Engineer: The target is carbon monoxide dehydrogenase subunit G from a Trueperaceae bacterium: MKLNYDGQEQINADYDAVWAFINNPEKVAKCLPDVEKLEITGDKSFTAHVKVGVGPVRGRFKFDVGLEPDAENNKMNVNLRGGGLGTAIDLTAGANIAQQQEQTQLDWQGEAVVRGPAATVGARVLDRKARELITHVFAEVKRNIDEEQA

The starting nanobody, numbered sequentially along its chain, is: QVQLVESGGGLVQAGGSLRLSCTASGRTSSLRNVAWFRQAPGKERDRVSAIFLSTGTAWYHDSVKGRFTISRDNAKNTVYLQMNSLKPEDTAVYYCAARDRGGSVTASSYDYWGQGTQVTVSS

The predicted pose of the binder on its target:
Amino acid sequence: MKLNYDGQEQINADYDAVWAFINNPEKVAKCLPDVEKLEITGDKSFTAHVKVGVGPVRGRFKFDVGLEPDAENNKMNVNLRGGGLGTAIDLTAGANIAQQQEQTQLDWQGEAVVRGPAATVGARVLDRKARELITHVFAEVKRNIDEEQA
Amino acid sequence: QVQLVESGGGLVQAGGSLRLSCTASGRTSSLRNVAWFRQAPGKERDRVSAIFLSTGTAWYHDSVKGRFTISRDNAKNTVYLQMNSLKPEDTAVYYCAARDRGGSVTASSYDYWGQGTQVTVSS
């Protein structure tokens, strides 16, 4: 099952502060919800073990995450691959980053491919869960950047 | 609250062009994204293009890339869809839709809708 999302976030910090934050895999990984274990696996990569559920499918999942910055085009690309409980998930996402006056805008998009039991709950249930996860991640990004500016 | 009004639909021969307009009124300051959807008979509403109002960043479905151009005039609260090189398969009711947050690319993530405007492309 393929699912597509996009949106825009405003972050109350300048471009350089946002860019530095999103290029740090440890800081990005701490923005994920319900993380039980994190392993930094490279300069721009990490593995996360999370406890997550959608409908009747709940349990522990393992994800390998790669950050692929494209500084020349002011873009961050992200790939995520993993799963659990017979479910497989592949995510490809990107964000264009631009300074807008005193803030930074992120115009983001993502495509997720979900296979296995979690896909059977249907797109409406998955979309609701995705909105919750996206909201959490960006709320944590904004909160952590605000704390670094203090 | 927010009202969206489309205009510019009509009948055109294949290869022709049309420009759709969507004007927003009411409490428009919270709107972040405006999209054009289309619905052919017996089909679901599919997003064909979208624009982020603050930056002008645009998105296009692969089936319309290179032929359609979305643009905005924030001072007039208006979004345009320039449709060039039209094909019979572009025949549909076109809807303007808007939202104030991110979400799926499907119609369910959009809160405000226009009445729709018919576009018919003849052979």

Analyst: Every structure and binding outcome here comes from a prediction rather than a measurement.

Engineer: Thr55, in the binder's CDR2, hydrogen-bonds to target Asp107. With Thr55Val, would the complex be more or less stable?

Analyst: Much less stable in the prediction, and no reliable pose emerges. Valine has nearly the shape of threonine but lacks its hydroxyl, so the bond to the target's carboxylate probably matters.

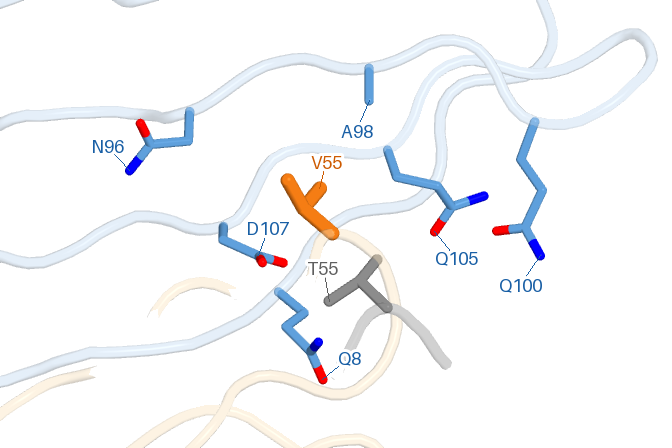
Thr55Val is shown with the old side chain gray, the new one orange and target residues, including Gln8, Gln105 and Asp107, blue. In every panel, a dashed line is a polar contact in that particular model; the text follows the consensus of the predictions, so the two can differ.

Engineer: In CDR3, Val105 makes a backbone-to-backbone hydrogen bond with target Asn4 and rests against Asn4 and Tyr5. What's the binding outcome of Val105Ile?

Analyst: A predicted improvement, and this mutant becomes the baseline. Isoleucine keeps the same bond and the same neighbours. With no new contact to explain the gain, one possibility is that its extra carbon fills the space a little better.

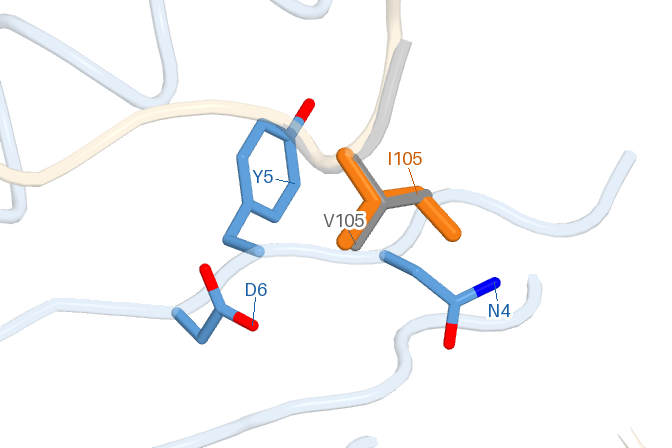
Val105Ile is shown beside target Asn4, Tyr5 and Asp6.

Engineer: The backbone of CDR3's Gly103 hydrogen-bonds to that of target Asp6. Does Gly103His gain or lose affinity compared with the baseline?

Analyst: It loses a great deal of predicted affinity and cannot be placed with confidence. Glycine may let the two backbones approach more closely than a bulky side chain would allow.

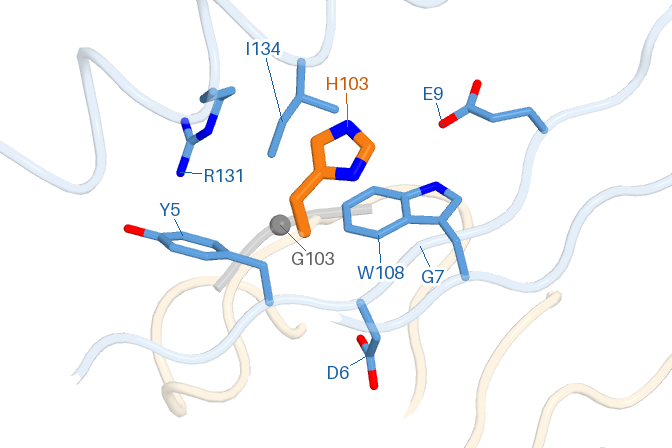
Gly103His is shown with target Tyr5, Asp6, Trp108 and Arg131.

Engineer: Next to that glycine, binder Ser104 lies against target Tyr5. True or false: Gly103Leu with Ser104Trp would cost the binder some binding.

Analyst: True, binding is predicted to fall. The binder shifts, leaving Leu103 without a steady partner and Trp104 against target Arg131. Framework Asp46 gains a salt bridge to target Lys2, and framework Arg47 reaches target Asn4 and Gly110, but binder Ser54, Arg99 and Ile105 each lose a hydrogen bond. The added bulk probably pushes CDR3 out of register, though neither substitution can be blamed alone.

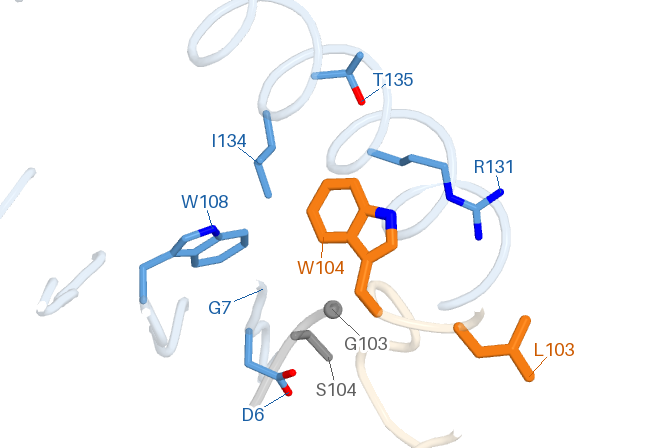
Gly103Leu and Ser104Trp are shown near target Asp6, Trp108 and Arg131, with the old binder laid onto the new pose.

Engineer: CDR3's Asp100 has no consistent target contact, while Ile105 sits against target Asn4 and Tyr5. Does Asp100Glu with Ile105Thr improve recognition?

Analyst: No, predicted recognition worsens. Glu100 also lacks a steady partner, and Thr105 keeps the backbone bond and packing, so the contacts don't explain it. A polar side chain may suit binder position 105 less well, but the two effects aren't separated.

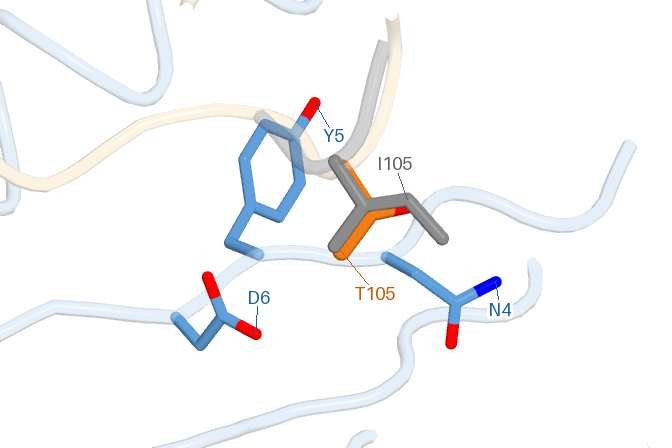
Ile105Thr is shown beside target Asn4, Tyr5 and Asp6.

Engineer: CDR2's Phe52 covers target Asp6, Gly7, Gln8 and Asp107, and binder Ser104 meets target Tyr5. If Phe52Trp and Ser104Phe went in, would the complex be more or less stable?

Analyst: Far less stable, as modelled, with no dependable binding arrangement. Both substitutions enlarge residues already touching the target, so crowding at either site is plausible.

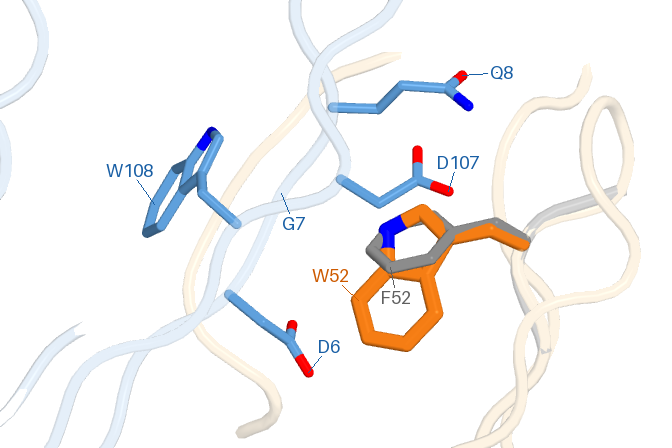
Phe52Trp is shown near target Asp6, Gly7, Gln8 and Asp107, with the mutant laid onto the earlier design's pose.

Engineer: Gly102 in CDR3 only grazes target Asp6, Gly7 and Trp108. What's the binding outcome of Gly102Lys?

Analyst: A predicted reduction. The binder settles differently, and the lysine finds no lasting contact. Its length or positive charge may be a poor match for this spot.

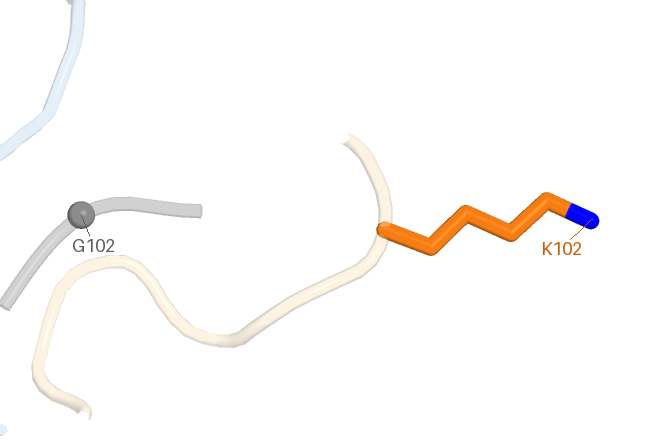
Gly102Lys is shown with the old binder laid onto the new pose and no target residue close enough to draw.

Engineer: Binder Phe52 lies across target Asp6 to Gln8 and Asp107, while CDR3's Thr106 brushes target Asp127. Does Phe52Ile with Thr106Tyr gain or lose affinity?

Analyst: Computed affinity drops sharply, and the pose becomes uncertain. Branched isoleucine may be unable to replace a flat ring lying over the target's glycine, although the larger tyrosine could also be responsible.

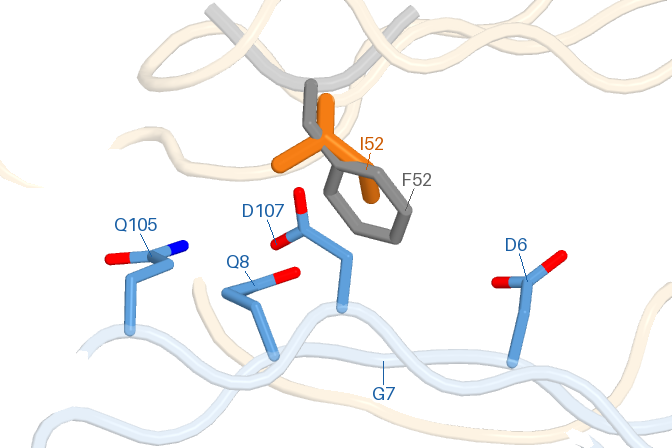
Phe52Ile is shown with target Asp6, Gly7, Gln8 and Asp107.

Engineer: Back to binder Gly103 and its backbone bond with target Asp6. True or false: Gly103Asn would cost some binding.

Analyst: True, and the predicted loss is large, with no trustworthy pose. Even a modest polar side chain fares badly, which suggests that this position needs glycine's small size or its backbone freedom.

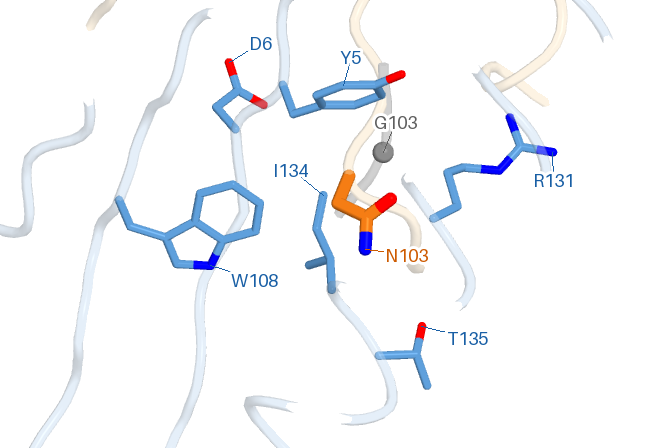
Gly103Asn is shown with target Tyr5, Asp6, Trp108 and Arg131.

Engineer: Trp59 in CDR2 makes only glancing contact with target Asp6. Does Trp59Phe confer improved recognition?

Analyst: Yes, predicted recognition improves, and Phe59 joins Ile105 in the baseline. It nestles against target Asp6 and Gln109, while Asn33 in CDR1 gains a hydrogen bond to that same aspartate. The smaller ring seems to let the binder seat more closely.

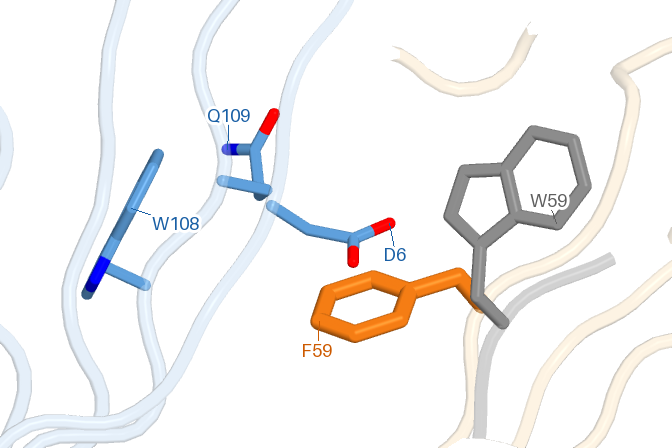
Trp59Phe is shown beside target Asp6, Trp108 and Gln109.

Engineer: With binder Phe59 now against target Asp6 and Gln109, would Phe59Ile make the complex more or less stable?

Analyst: Much less stable, according to the prediction. Ile59 still touches target Asp6 but no longer packs against Gln109, and binder Asn33 loses its hydrogen bond. Hydrophobicity alone appears insufficient without the ring's shape and reach.

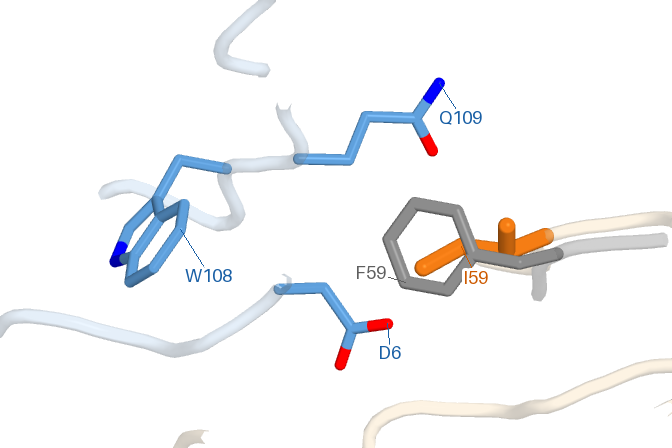
Phe59Ile is shown beside target Asp6, Trp108 and Gln109.

Engineer: What's the binding outcome of Phe59Gln, replacing the same ring between target Asp6 and Gln109?

Analyst: A reduction in computed binding. Gln59 keeps the contact with target Gln109 but gives up Asp6, and the bond from binder Asn33 disappears again. A flexible amide probably covers this surface less well than a phenyl ring.

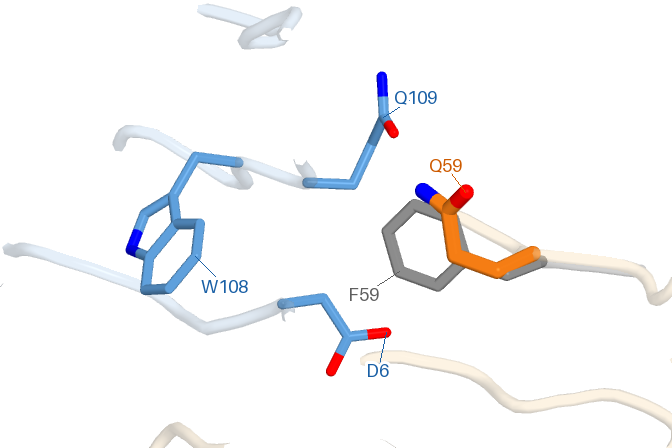
Phe59Gln is shown with target Asp6, Trp108 and Gln109.

Engineer: Binder Asn33 hydrogen-bonds to target Asp6, and binder Ile105 lies along target Asn4 and Tyr5. Does Asn33Arg with Ile105Asp gain or lose affinity against the baseline?

Analyst: It is expected to lose heavily, and no convincing pose remains. Arginine may be too long for the asparagine's place, despite the nearby negative charge, and aspartate puts a charge where nonpolar side chains have done well. Either or both could account for the loss.

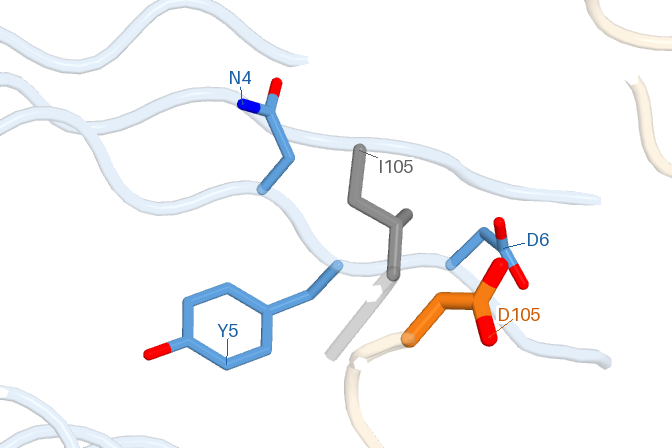
Ile105Asp is shown near target Asn4, Tyr5 and Asp6, with the mutant laid onto the earlier design's pose.

Engineer: Ser54 in CDR2 hydrogen-bonds to target Gln8. True or false: Ser54His would cost some binding.

Analyst: True, predicted binding falls steeply. His54 merely skims target Gln8, Gln10 and Gln105. Binder Asn33 also loses its bond to target Asp6, and binder Thr57 its packing against target Asp107. The ring likely disturbs a close fit that the small hydroxyl permits.

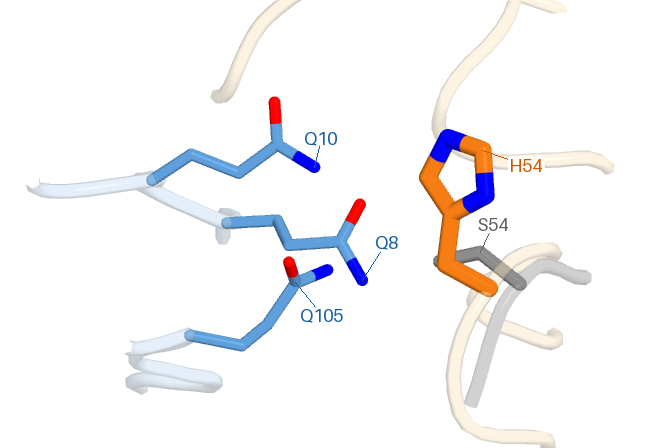
Ser54His is shown with target Gln8, Gln10 and Gln105.

Engineer: Returning to binder Phe59, which touches target Asp6 and Gln109, does Phe59His improve recognition?

Analyst: No, modelled recognition worsens. Like glutamine, histidine keeps only the packing against target Gln109, and binder Asn33 loses its bond. Taken together, the variants here suggest a preference for a ring that is both nonpolar and smaller than tryptophan's.

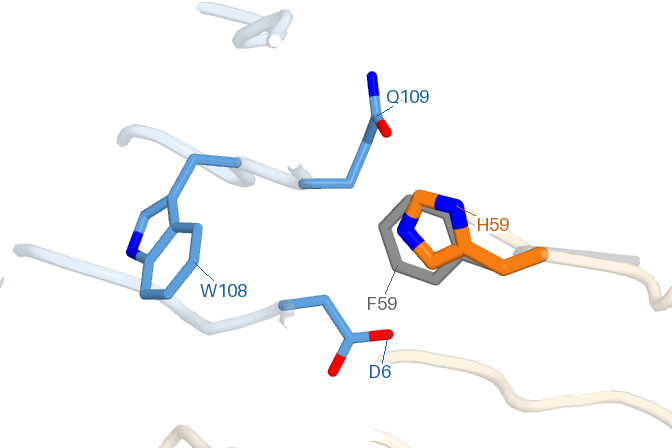
Phe59His is shown beside target Asp6, Trp108 and Gln109.

Engineer: CDR1's Arg32 just reaches target Gln8, and CDR3's Gly102 lightly touches target Asp6 and Gly7. With Arg32Gln and Gly102Asp, would the complex be more or less stable?

Analyst: More stable in the prediction, so both enter the baseline. Gln32 rests against target Gln8. Asp102 fits against target Gly7 and Trp108 and hydrogen-bonds to the backbone of Gln8. These contacts apparently outweigh any repulsion from target Glu9 nearby, but the gain can't be assigned to either substitution alone.

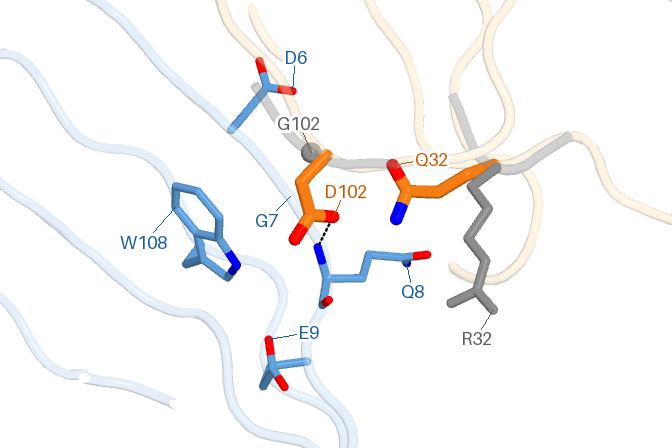
Arg32Gln and Gly102Asp are shown with target Gly7, Gln8, Glu9 and Trp108.

Engineer: Arg99 in CDR3 forms a salt bridge with target Asp6 and hydrogen-bonds to its backbone. What's the binding outcome of Arg99Tyr?

Analyst: A large predicted reduction. Tyr99 touches and hydrogen-bonds to that aspartate, but the salt bridge is gone and the binder moves. Binder Asp46, Thr57 and Phe59 pick up target Lys2, Asn96 and Asp107, respectively, while binder Gln32, Phe59 and Asp102 lose their packing against target Gln8, Asp6 and Gly7. Arginine's charge probably helps anchor the whole arrangement.

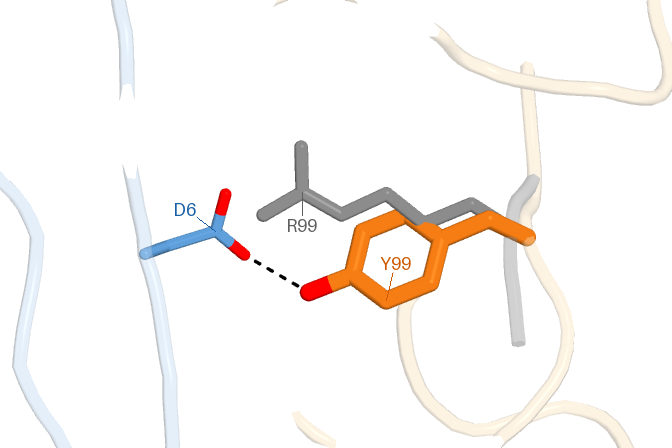
Arg99Tyr is shown beside target Asp6, with the old binder laid onto the new pose.

Engineer: Which design comes out best overall?

Analyst: The one carrying Arg32Gln, Trp59Phe, Gly102Asp and Val105Ile. It has a confidently modelled interface and is predicted to bind far better than the starting nanobody. Its sequence is: QVQLVESGGGLVQAGGSLRLSCTASGRTSSLQNVAWFRQAPGKERDRVSAIFLSTGTAFYHDSVKGRFTISRDNAKNTVYLQMNSLKPEDTAVYYCAARDRDGSITASSYDYWGQGTQVTVSS

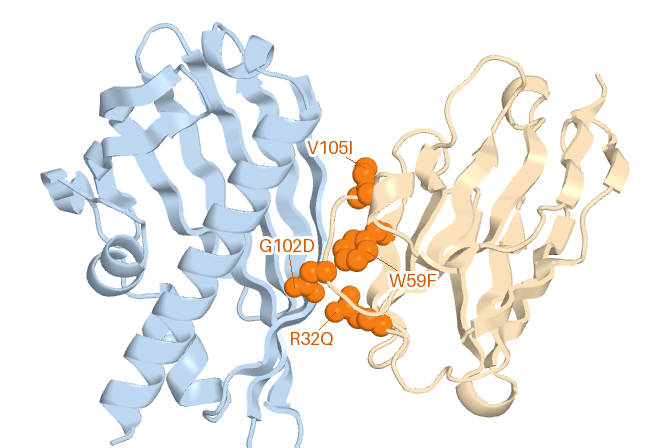
The final complex is shown with the target pale blue, the binder pale orange and the side chains that differ from the start as orange spheres.

Engineer: What does this target want from a binder?

Analyst: The predictions favor a close fit along the target's strand from Asn4 to Gln8 and the neighbouring stretch from Asp107 to Gln109. Target Asp6 is the hub, taking salt bridges from binder Arg47 and Arg99 and a hydrogen bond from Asn33. CDR3 pairs with the target's backbone through positions 103 and 105, where glycine and a hydrophobic isoleucine, respectively, do best.

In CDR2, they favor phenylalanine at 59 and probably at 52, although 52 changes only alongside other substitutions. Small hydroxyl side chains supply the hydrogen bonds, from Ser54 to target Gln8 and from Thr55 and Thr57 to target Asp107. Binder Gln32 and Asp102 are favored as a pair, adding contact around target Gly7 and Gln8.

On the binder, the predictions argue against adding a side chain at 103, bulk at 54 or lysine at 102, and against removing the hydroxyl at 55 or the arginine at 99. Large rings at 104 and polar or charged residues at 105 also look unfavorable, though that evidence comes only from double mutants.